The target was a cupin domain-containing protein from Parasutterella, possibly a single domain of it.

Target sequence: MSQQIPGMPVHNGIVIFEPGARTFWHIHPASQFFTALRGEGRTGVYGEKARVVKPGDAVICPAGVKHFHGAGPDTQMVQMTVTGDHPEGKRVTWLEEVTDEQYNNIEK

Starting nanobody, numbered sequentially along the chain: DVQLVESGGGLVQPGGSLRLSCAASESIFGIYQIAWYRQGPGEQRELVAVIFNDDSTKYADSVKGRFTISRDNAKNMVYLLMSNLRPEDTAVYYCNRSRAGPWGQGTQVTVSS

Computed backbone of the complex, before any changes:
Amino acid sequence: MSQQIPGMPVHNGIVIFEPGARTFWHIHPASQFFTALRGEGRTGVYGEKARVVKPGDAVICPAGVKHFHGAGPDTQMVQMTVTGDHPEGKRVTWLEEVTDEQYNNIEK
Amino acid sequence: DVQLVESGGGLVQPGGSLRLSCAASESIFGIYQIAWYRQGPGEQRELVAVIFNDDSTKYADSVKGRFTISRDNAKNMVYLLMSNLRPEDTAVYYCNRSRAGPWGQGTQVTVSS
């Protein structure tokens, strides 16, 4: 689901991840915010340890930063995103797959 | 949990074509990505192609220009159209949302004369 918000250059969406599922590494041209609505999420910036996203946590994915999001290994995760509309229409840059080593390298 | 079931494999001559199907047990709405992987005898499973929820695609270098991934949300299907097949494309093909599993039984593709 994706919606425009009147007066704001953003759109929102709902994304569902099954246990262990994760995006590829990617870069947004404008910042994205997300929160976990259900289940436990996982997110990481390239080169850093991944971290747990609990229901109600807010995560900012800054423009230009290589990152991933997904579910933790044991639960489905439902996230709501709010994504900036880039004024020049630039799109997501999809990069390589997140490895199991990267996914499992989690900050405690 | 959404089940993904592969089909459409078979025996084909070099240069031939096949279309693999990945049937989802539920709506694929909200699924961020679906990818095809393959595993040849004694080899590790490798990414072949991926389609994202924004319809962007990526392909392994070994299949670029020959394979096309697509989806049909109304039918809850993802397809891999394989053209100009080569013996090295012989493998069990799997679809999944990511490398994390669980894995289905896959569908065997054999390219041989």
């Amino acid at each position: 689901m994706s919606q425009q918000i009147p007066g704001m250059p953003v759109h929102n969406g709902i994304v569902i991840f099954e246990p262990g599922a994760r995006t590829f590494w990617h870069i947004h041209p404008a910042s994205q915010f997300f929160t976990a609505l259900r289940g436990e999420g996982r997110t990481g910036v390239y080169g850093e340890k991944a971290r747990v996203v609990k229901p109600g946590d807010a995560v900012i994915c800054p423009a230009g930063v290589k990152h991933f999001h997904g579910a933790g290994p044991d639960t489905q995760m439902v996230q709501m995103t709010v994504t900036g509309d880039h004024p020049e229409g630039k799109r997501v840059t999809w990069l390589e797959e997140v490895t199991d080593e990267q996914y499992n390298n989690i900050e405690k | 949990d959404v089940q993904l079931v592969e089909s459409g494999g078979g025996l084909v001559q070099p240069g031939g074509s096949l279309r693999l199907s990945c049937a989802a047990s539920e709506s694929i709405f909200g699924i961020y990505q679906i990818a095809w992987y393959r595993q040849g005898p004694g080899e590790q499973r490798e990414l072949v192609a991926v389609i994202f929820n924004d319809d962007s695609t990526k392909y392994a270098d070994s299949v670029k220009g020959r394979f096309t991934i697509s989806r049909d949300n109304a039918k809850n299907m993802v397809y891999l159209l394989m053209s100009n097949l080569r013996p090295e494309d012989t493998a069990v093909y799997y679809c999944n949302r990511s490398r994390a599993g669980p894995w289905g039984q896959g569908t065997q593709v054999t390219v041989s004369s």

All structures and binding effects here were model predictions, and experiments might show something different.

## Design 1: Y32R/V50I

Once Y32R/V50I was introduced, the nanobody became a much weaker binder in the prediction. Its Tyr32, in CDR1, had rested against target Val15, Phe17, Thr23 and Trp94, and its Val50, in CDR2, against target Phe24. The variant could not be placed reliably on the target. Arginine plausibly suited that largely nonpolar patch less than an aromatic ring did, but the two mutations were not separated. The starting nanobody remained the running best.

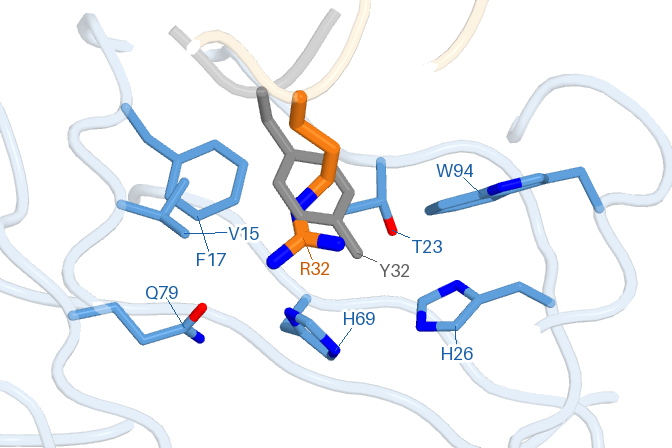
Y32R near target Val15, Phe17, Thr23 and Trp94, with the old side chain gray, the new one orange and target residues blue. Only one of the repeated predictions is pictured each time, with dashes for its possible hydrogen bonds; only those that persist from model to model count as bonds in the text.

## Design 2: S56D/R97E

The outcome of S56D/R97E was a predicted stabilization of the complex. In CDR2, Ser56 had only grazed target Arg91 and Trp94, whereas Asp56 packed against Trp94. In CDR3, Arg97 gave up a salt bridge to target Glu18. The new Glu97 hydrogen-bonded to the backbone of Glu18 and lay against it and target Ala21. Either new contact might have outweighed the lost charge pair. Both mutations entered the running best.

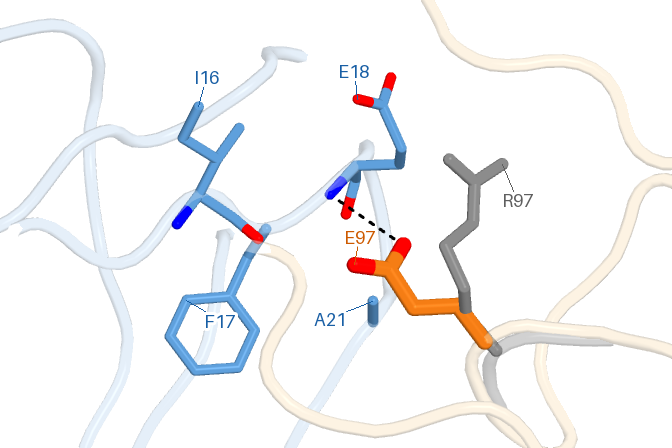
R97E beside target Ile16, Phe17, Glu18 and Ala21.

## Design 3: F52M

For the F52M variant, predicted binding showed a loss relative to the running best. Phe52 in CDR2 had touched both target Phe24 and Trp94, but methionine kept only Trp94. Binder Asp54 also lost its hydrogen bonds to target Trp94 and the Arg91 backbone, although binder Asp56 gained a salt bridge to Arg91. A flexible chain seemed a poor substitute for a flat ring spanning two aromatic partners, and Phe52 was retained.

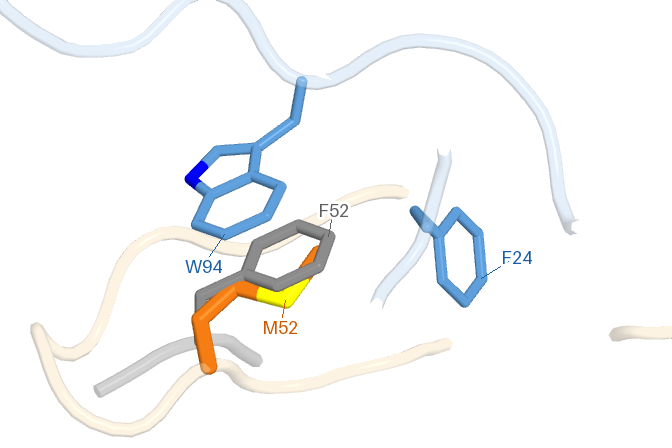
F52M with target Phe24 and Trp94.

## Design 4: F52V/D56Y

Owing to F52V/D56Y, the modelled complex weakened greatly. The binder's short Val52 lost target Phe24 and scarcely reached Trp94, while Tyr56 packed against Trp94 as aspartate had. Binder Asp54 again lost its hydrogen bonds. A ring at position 56 apparently could not replace the one removed from 52, though Tyr56 may have carried a cost of its own. Neither mutation was kept.

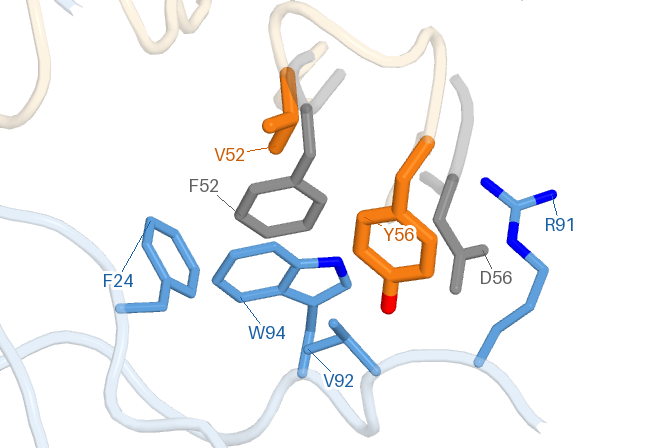
F52V and D56Y among target Phe24, Arg91, Val92 and Trp94.

## Design 5: V50I/D54V

With V50I/D54V introduced, the nanobody was predicted to bind far more weakly. Its Ile50 still touched target Phe24, but its Gln33 and Phe52 no longer packed there, perhaps crowded by the extra carbon. Asp54 in CDR2 had hydrogen-bonded to target Trp94 and the Arg91 backbone. Valine has no polar side-chain group and only brushed Arg91. Binder Asp56 picked up polar contacts to both residues without rescuing the design, which was dropped.

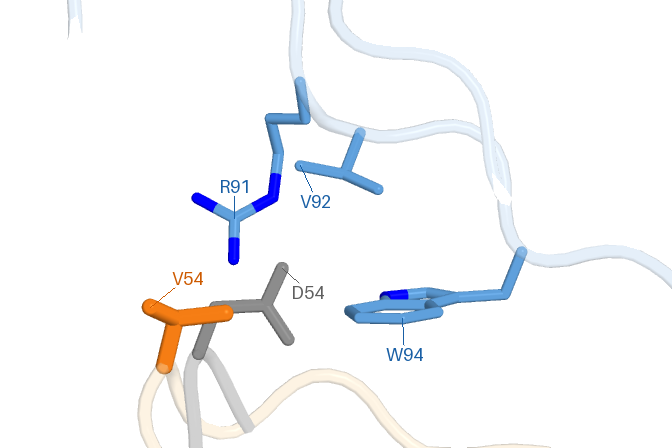
D54V near target Arg91, Val92 and Trp94.

## Design 6: G30R

G30R had the outcome of stabilizing the predicted complex. Gly30 in CDR1 had held target Ile16 through a hydrogen bond between backbones. Arginine kept that bond and added packing against Ile16. Binder Val2 also gained contacts with target Glu18, and binder Ser98 with target Ala21. No salt bridge appeared for Arg30, so its long aliphatic stem may have mattered more than its charge. G30R joined the running best.

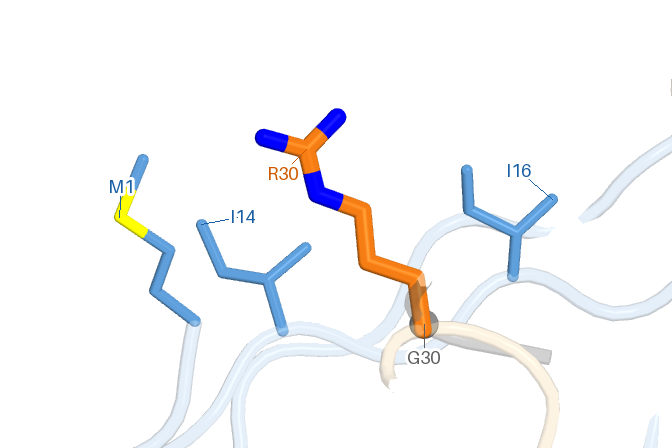
G30R alongside target Met1, Ile14 and Ile16.

## Design 7: D54Y/E97D

Binding was examined for D54Y/E97D, and the prediction was a large loss against the running best. Binder Asp54 had by then formed a salt bridge to target Arg91 as well as its hydrogen bonds. Tyrosine abandoned these and contacted target Ser2 instead. Binder Asp97, one carbon shorter than glutamate, lost the bond to the target Glu18 backbone and the contact with Ala21, yet stayed near Glu18's negative charge. It appeared to keep the repulsion without the compensation. Either mutation could have caused the loss, and both were discarded.

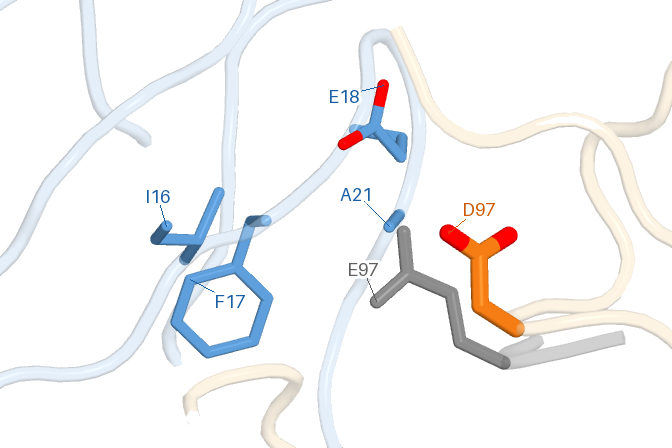
E97D next to target Ile16, Phe17, Glu18 and Ala21.

## Design 8: I31L/E97Y

Owing to I31L/E97Y, the complex was predicted to weaken. Position 31 in CDR1 made only glancing contact with target Ile16, whether as isoleucine or leucine. Binder Tyr97 still lay against target Glu18 and Ala21 and removed the like-charge pairing, but it made no bond to the Glu18 backbone. Binder Gln33 also lost its bond to the target Phe24 backbone. These hydrogen bonds may have been worth more than the relief from repulsion. The running best was unchanged.

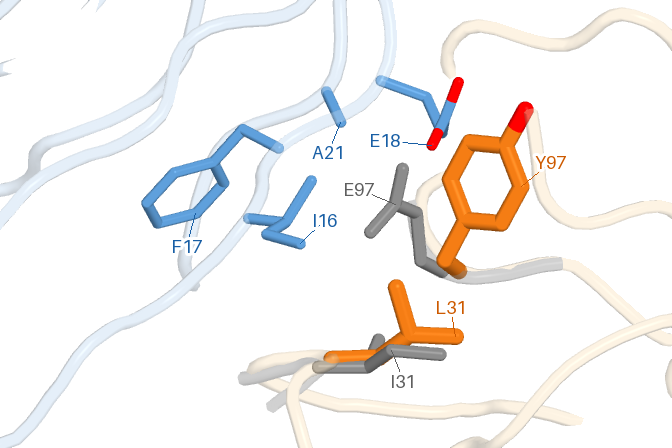
I31L and E97Y with target Ile16, Phe17, Glu18 and Ala21.

## Design 9: Q33N/G101R

Once Q33N/G101R was introduced, the nanobody became a tighter binder in the model. The shorter Asn33 in CDR1 preserved glutamine's hydrogen bonds to the backbone of target Arg22 and Phe24, while giving up packing against Thr23. In CDR3, Gly101 had hardly touched target Pro19, whereas Arg101 formed a backbone-to-backbone bond with it. Binder Ser98 left target Ala21, settled against Arg22 and Phe24, and hydrogen-bonded to the target's Glu97. CDR3 seemed better seated, though neither mutation could be credited alone. Both were carried forward.

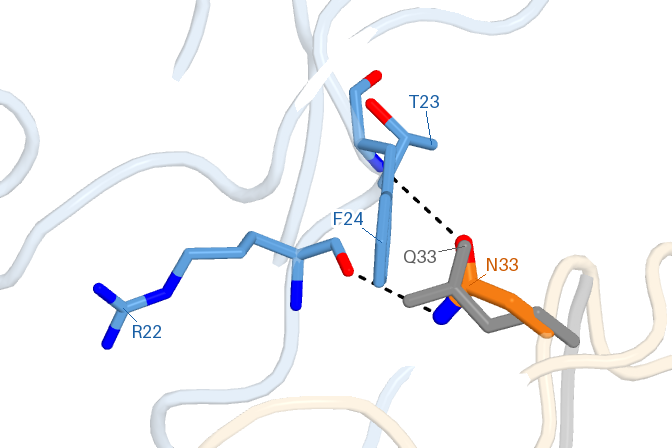
Q33N beside target Arg22, Thr23 and Phe24.

## Design 10: E97R

The outcome of E97R was a strong destabilization of the modelled complex. Restoring the binder's original arginine restored the salt bridge to target Glu18, but removed the bond to Glu18's backbone and the packing against Ala21. Binder Asn33 also lost both of its bonds to the target backbone. This single mutation suggested that the fit of glutamate mattered more here than complementary charge. The binder kept Glu97.

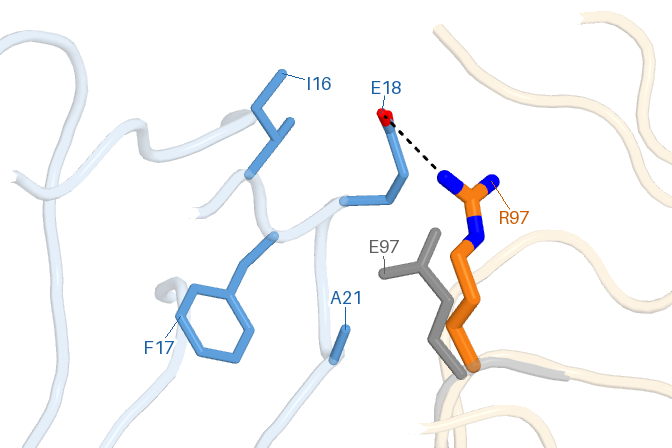
E97R near target Ile16, Phe17, Glu18 and Ala21.

## Design 11: D54V/K58L

For D54V/K58L, the computed result was a loss of binding relative to the running best. Binder Val54 gave up aspartate's salt bridge and hydrogen bonds at target Arg91 and Trp94. Lys58 in CDR2 had bonded to the target Trp94 backbone and lain against Trp94 and Leu95. Leucine packed against target Phe24 and Trp94 without that bond, while binder Asn33 and Ser98 lost contact with Phe24. Greater hydrophobicity apparently did not repay the lost polar contacts, and the pair was set aside.

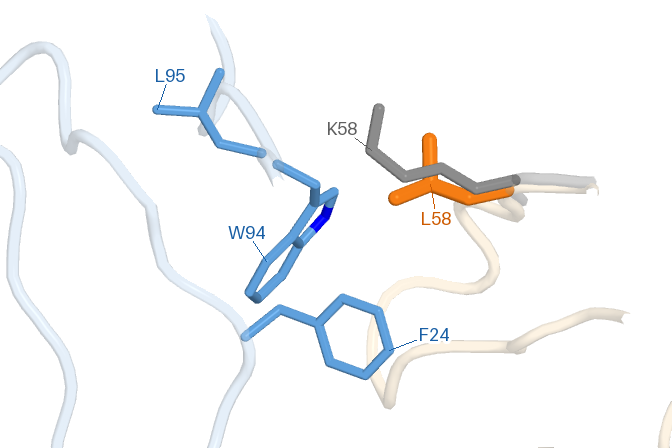
K58L with target Phe24, Trp94 and Leu95.

## Design 12: R30V/S98K

Owing to R30V/S98K, the predicted complex weakened sharply. Binder Val30 kept both the backbone bond and the packing at target Ile16. The visible damage was in CDR3, where Ser98 had paired with the target Arg22 backbone, packed against Arg22 and Phe24, and bonded to the target's Glu97. Lysine lost all of this and only skimmed target Gly20 and Ala21. Binder Asn33 lost its hydrogen bonds too. Lysine was probably too long for the site, although it was not tested alone. Neither mutation was adopted.

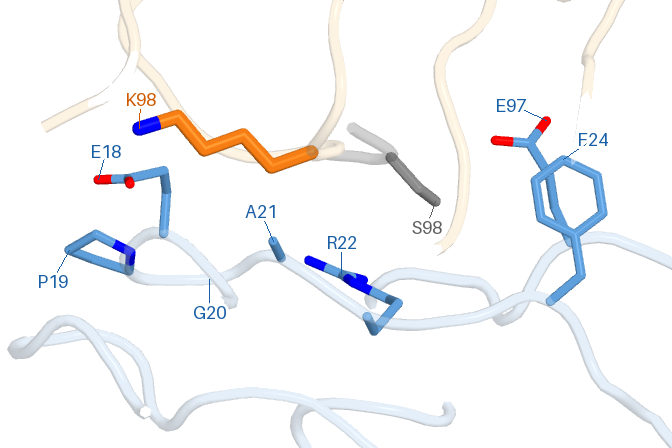
S98K among target Glu18, Pro19, Gly20, Ala21, Arg22, Phe24 and Glu97.

## Design 13: F52E/S98P

With F52E/S98P in place, the nanobody was expected to be a far weaker binder. No dependable pose emerged, so any explanation rested on the old contacts. Glutamate replaced the binder ring that had met target Phe24 and Trp94 with a charge. Proline lacks both the backbone NH and the hydroxyl that binder Ser98 had offered near target Arg22 and Glu97. Either could have been disruptive, and the running best stood.

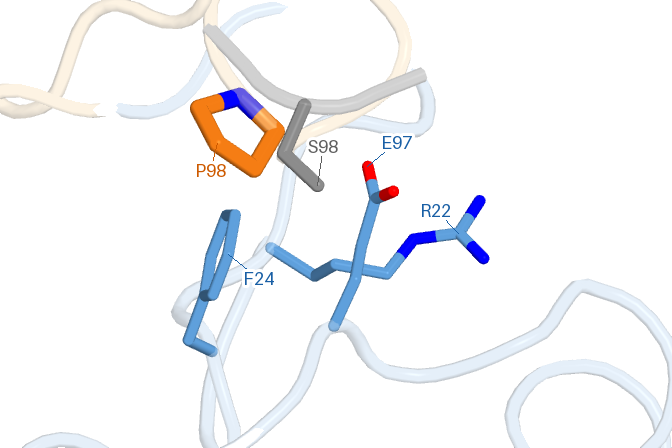
S98P laid onto the earlier design's pose, with target Arg22, Phe24 and Glu97.

## Design 14: N33H/A100P

The predicted outcome of N33H/A100P was a less stable complex. Binder His33 packed against target Thr23 and Phe24 but lacked asparagine's bonds to the Arg22 and Phe24 backbone. In CDR3, Pro100 touched target Gly20 where alanine had touched Ala21, and Ser98 lost its packing against target Arg22 and Phe24. Both the missing amide and a stiffer loop were plausible causes. The mutations were not kept.

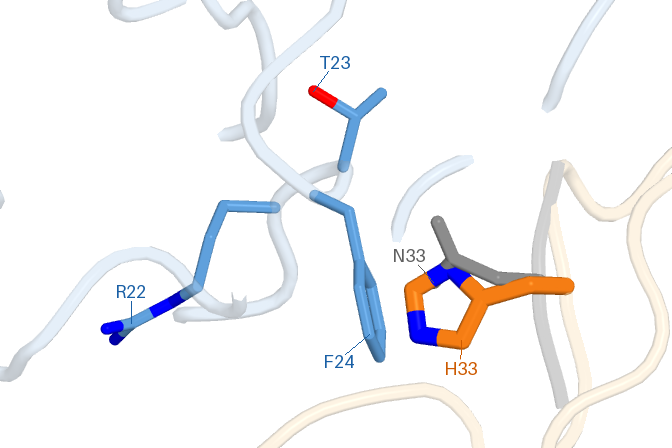
N33H beside target Arg22, Thr23 and Phe24.

## Design 15: R30Y/F52Y

When binding was modelled for R30Y/F52Y, the result fell below the running best. Binder Tyr30 kept the contacts with target Ile16 and added Ile14, while Tyr52 still met target Phe24 and Trp94. These local contacts did not explain the loss. Binder Asn33, however, lost both bonds to the target backbone, hinting that one of the tyrosines had shifted the fit. Arg30 and Phe52 stayed.

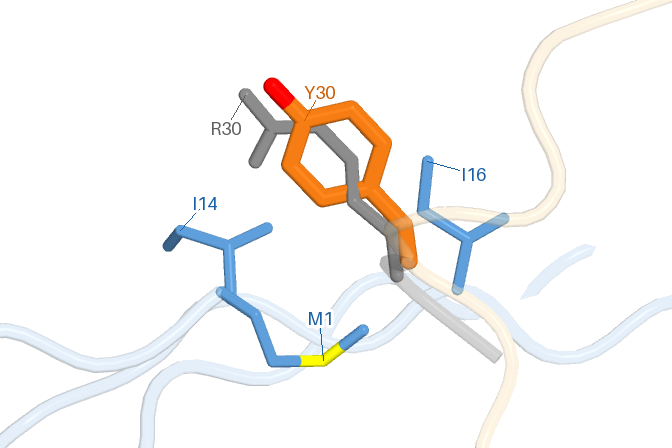
R30Y alongside target Met1, Ile14 and Ile16.

## Design 16: R30G/E97R

Owing to R30G/E97R, the complex weakened in the prediction. Binder Gly30 had no lasting contact with the target, although binder Tyr32 gained a bond to the target Ile16 backbone. Binder Arg97 again exchanged glutamate's backbone bond and packing for a salt bridge to target Glu18. The loss agreed with the earlier single mutations at both positions, but the contacts did not clearly explain why it was milder than with E97R alone. Both reversions were rejected.

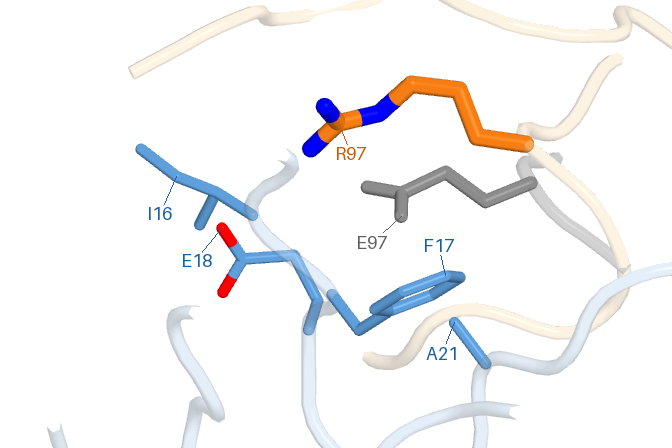
E97R with target Ile16, Phe17, Glu18 and Ala21.

## The overall best design

Design 9 was the overall best, carrying G30R/Q33N/S56D/R97E/G101R. It was predicted to bind far better than the starting nanobody, and its interface was modelled with confidence.

Final sequence: DVQLVESGGGLVQPGGSLRLSCAASESIFRIYNIAWYRQGPGEQRELVAVIFNDDDTKYADSVKGRFTISRDNAKNMVYLLMSNLRPEDTAVYYCNESRARPWGQGTQVTVSS

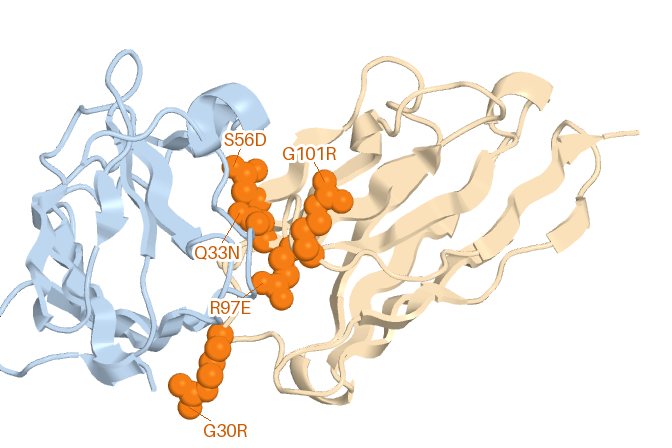
The whole final complex, with the target pale blue, the binder pale orange and side chains that differ from the start as orange spheres.

## What the predictions favored

The predictions favored a binder that covered the target's aromatic residues. Binder Tyr32 lay against target Val15, Phe17, Thr23, His69 and Trp94, and binder Phe52 spanned target Phe24 and Trp94, with Leu47 and Val50 also on Phe24. Around that core, binder Asp54 supplied a short acidic side chain for target Arg91 and Trp94, while Asp56 and Lys58 flanked Trp94.

They also favored hydrogen bonds to the target backbone from Ile16 to Phe24. On the binder, this meant Arg30 pairing with and covering target Ile16, an amide at 33 for target Arg22 and Phe24, and a small serine at 98 against target Arg22. The backbone of binder Arg101 met target Pro19. Binder position 97 did best as glutamate, which reached the target Glu18 backbone despite the like charge. The target's own Glu97 was held by binder Tyr37, Ser98 and Arg99.

The clearest things to avoid on the binder, each shown by a single mutation, were methionine at 52 and arginine at 97, even with its salt bridge. Evidence from paired mutations also weighed against other replacements of Phe52, arginine at 32, isoleucine at 50, removing the acid at 54, lysine or proline at 98, and changes that cost Asn33 its bonds to the target backbone.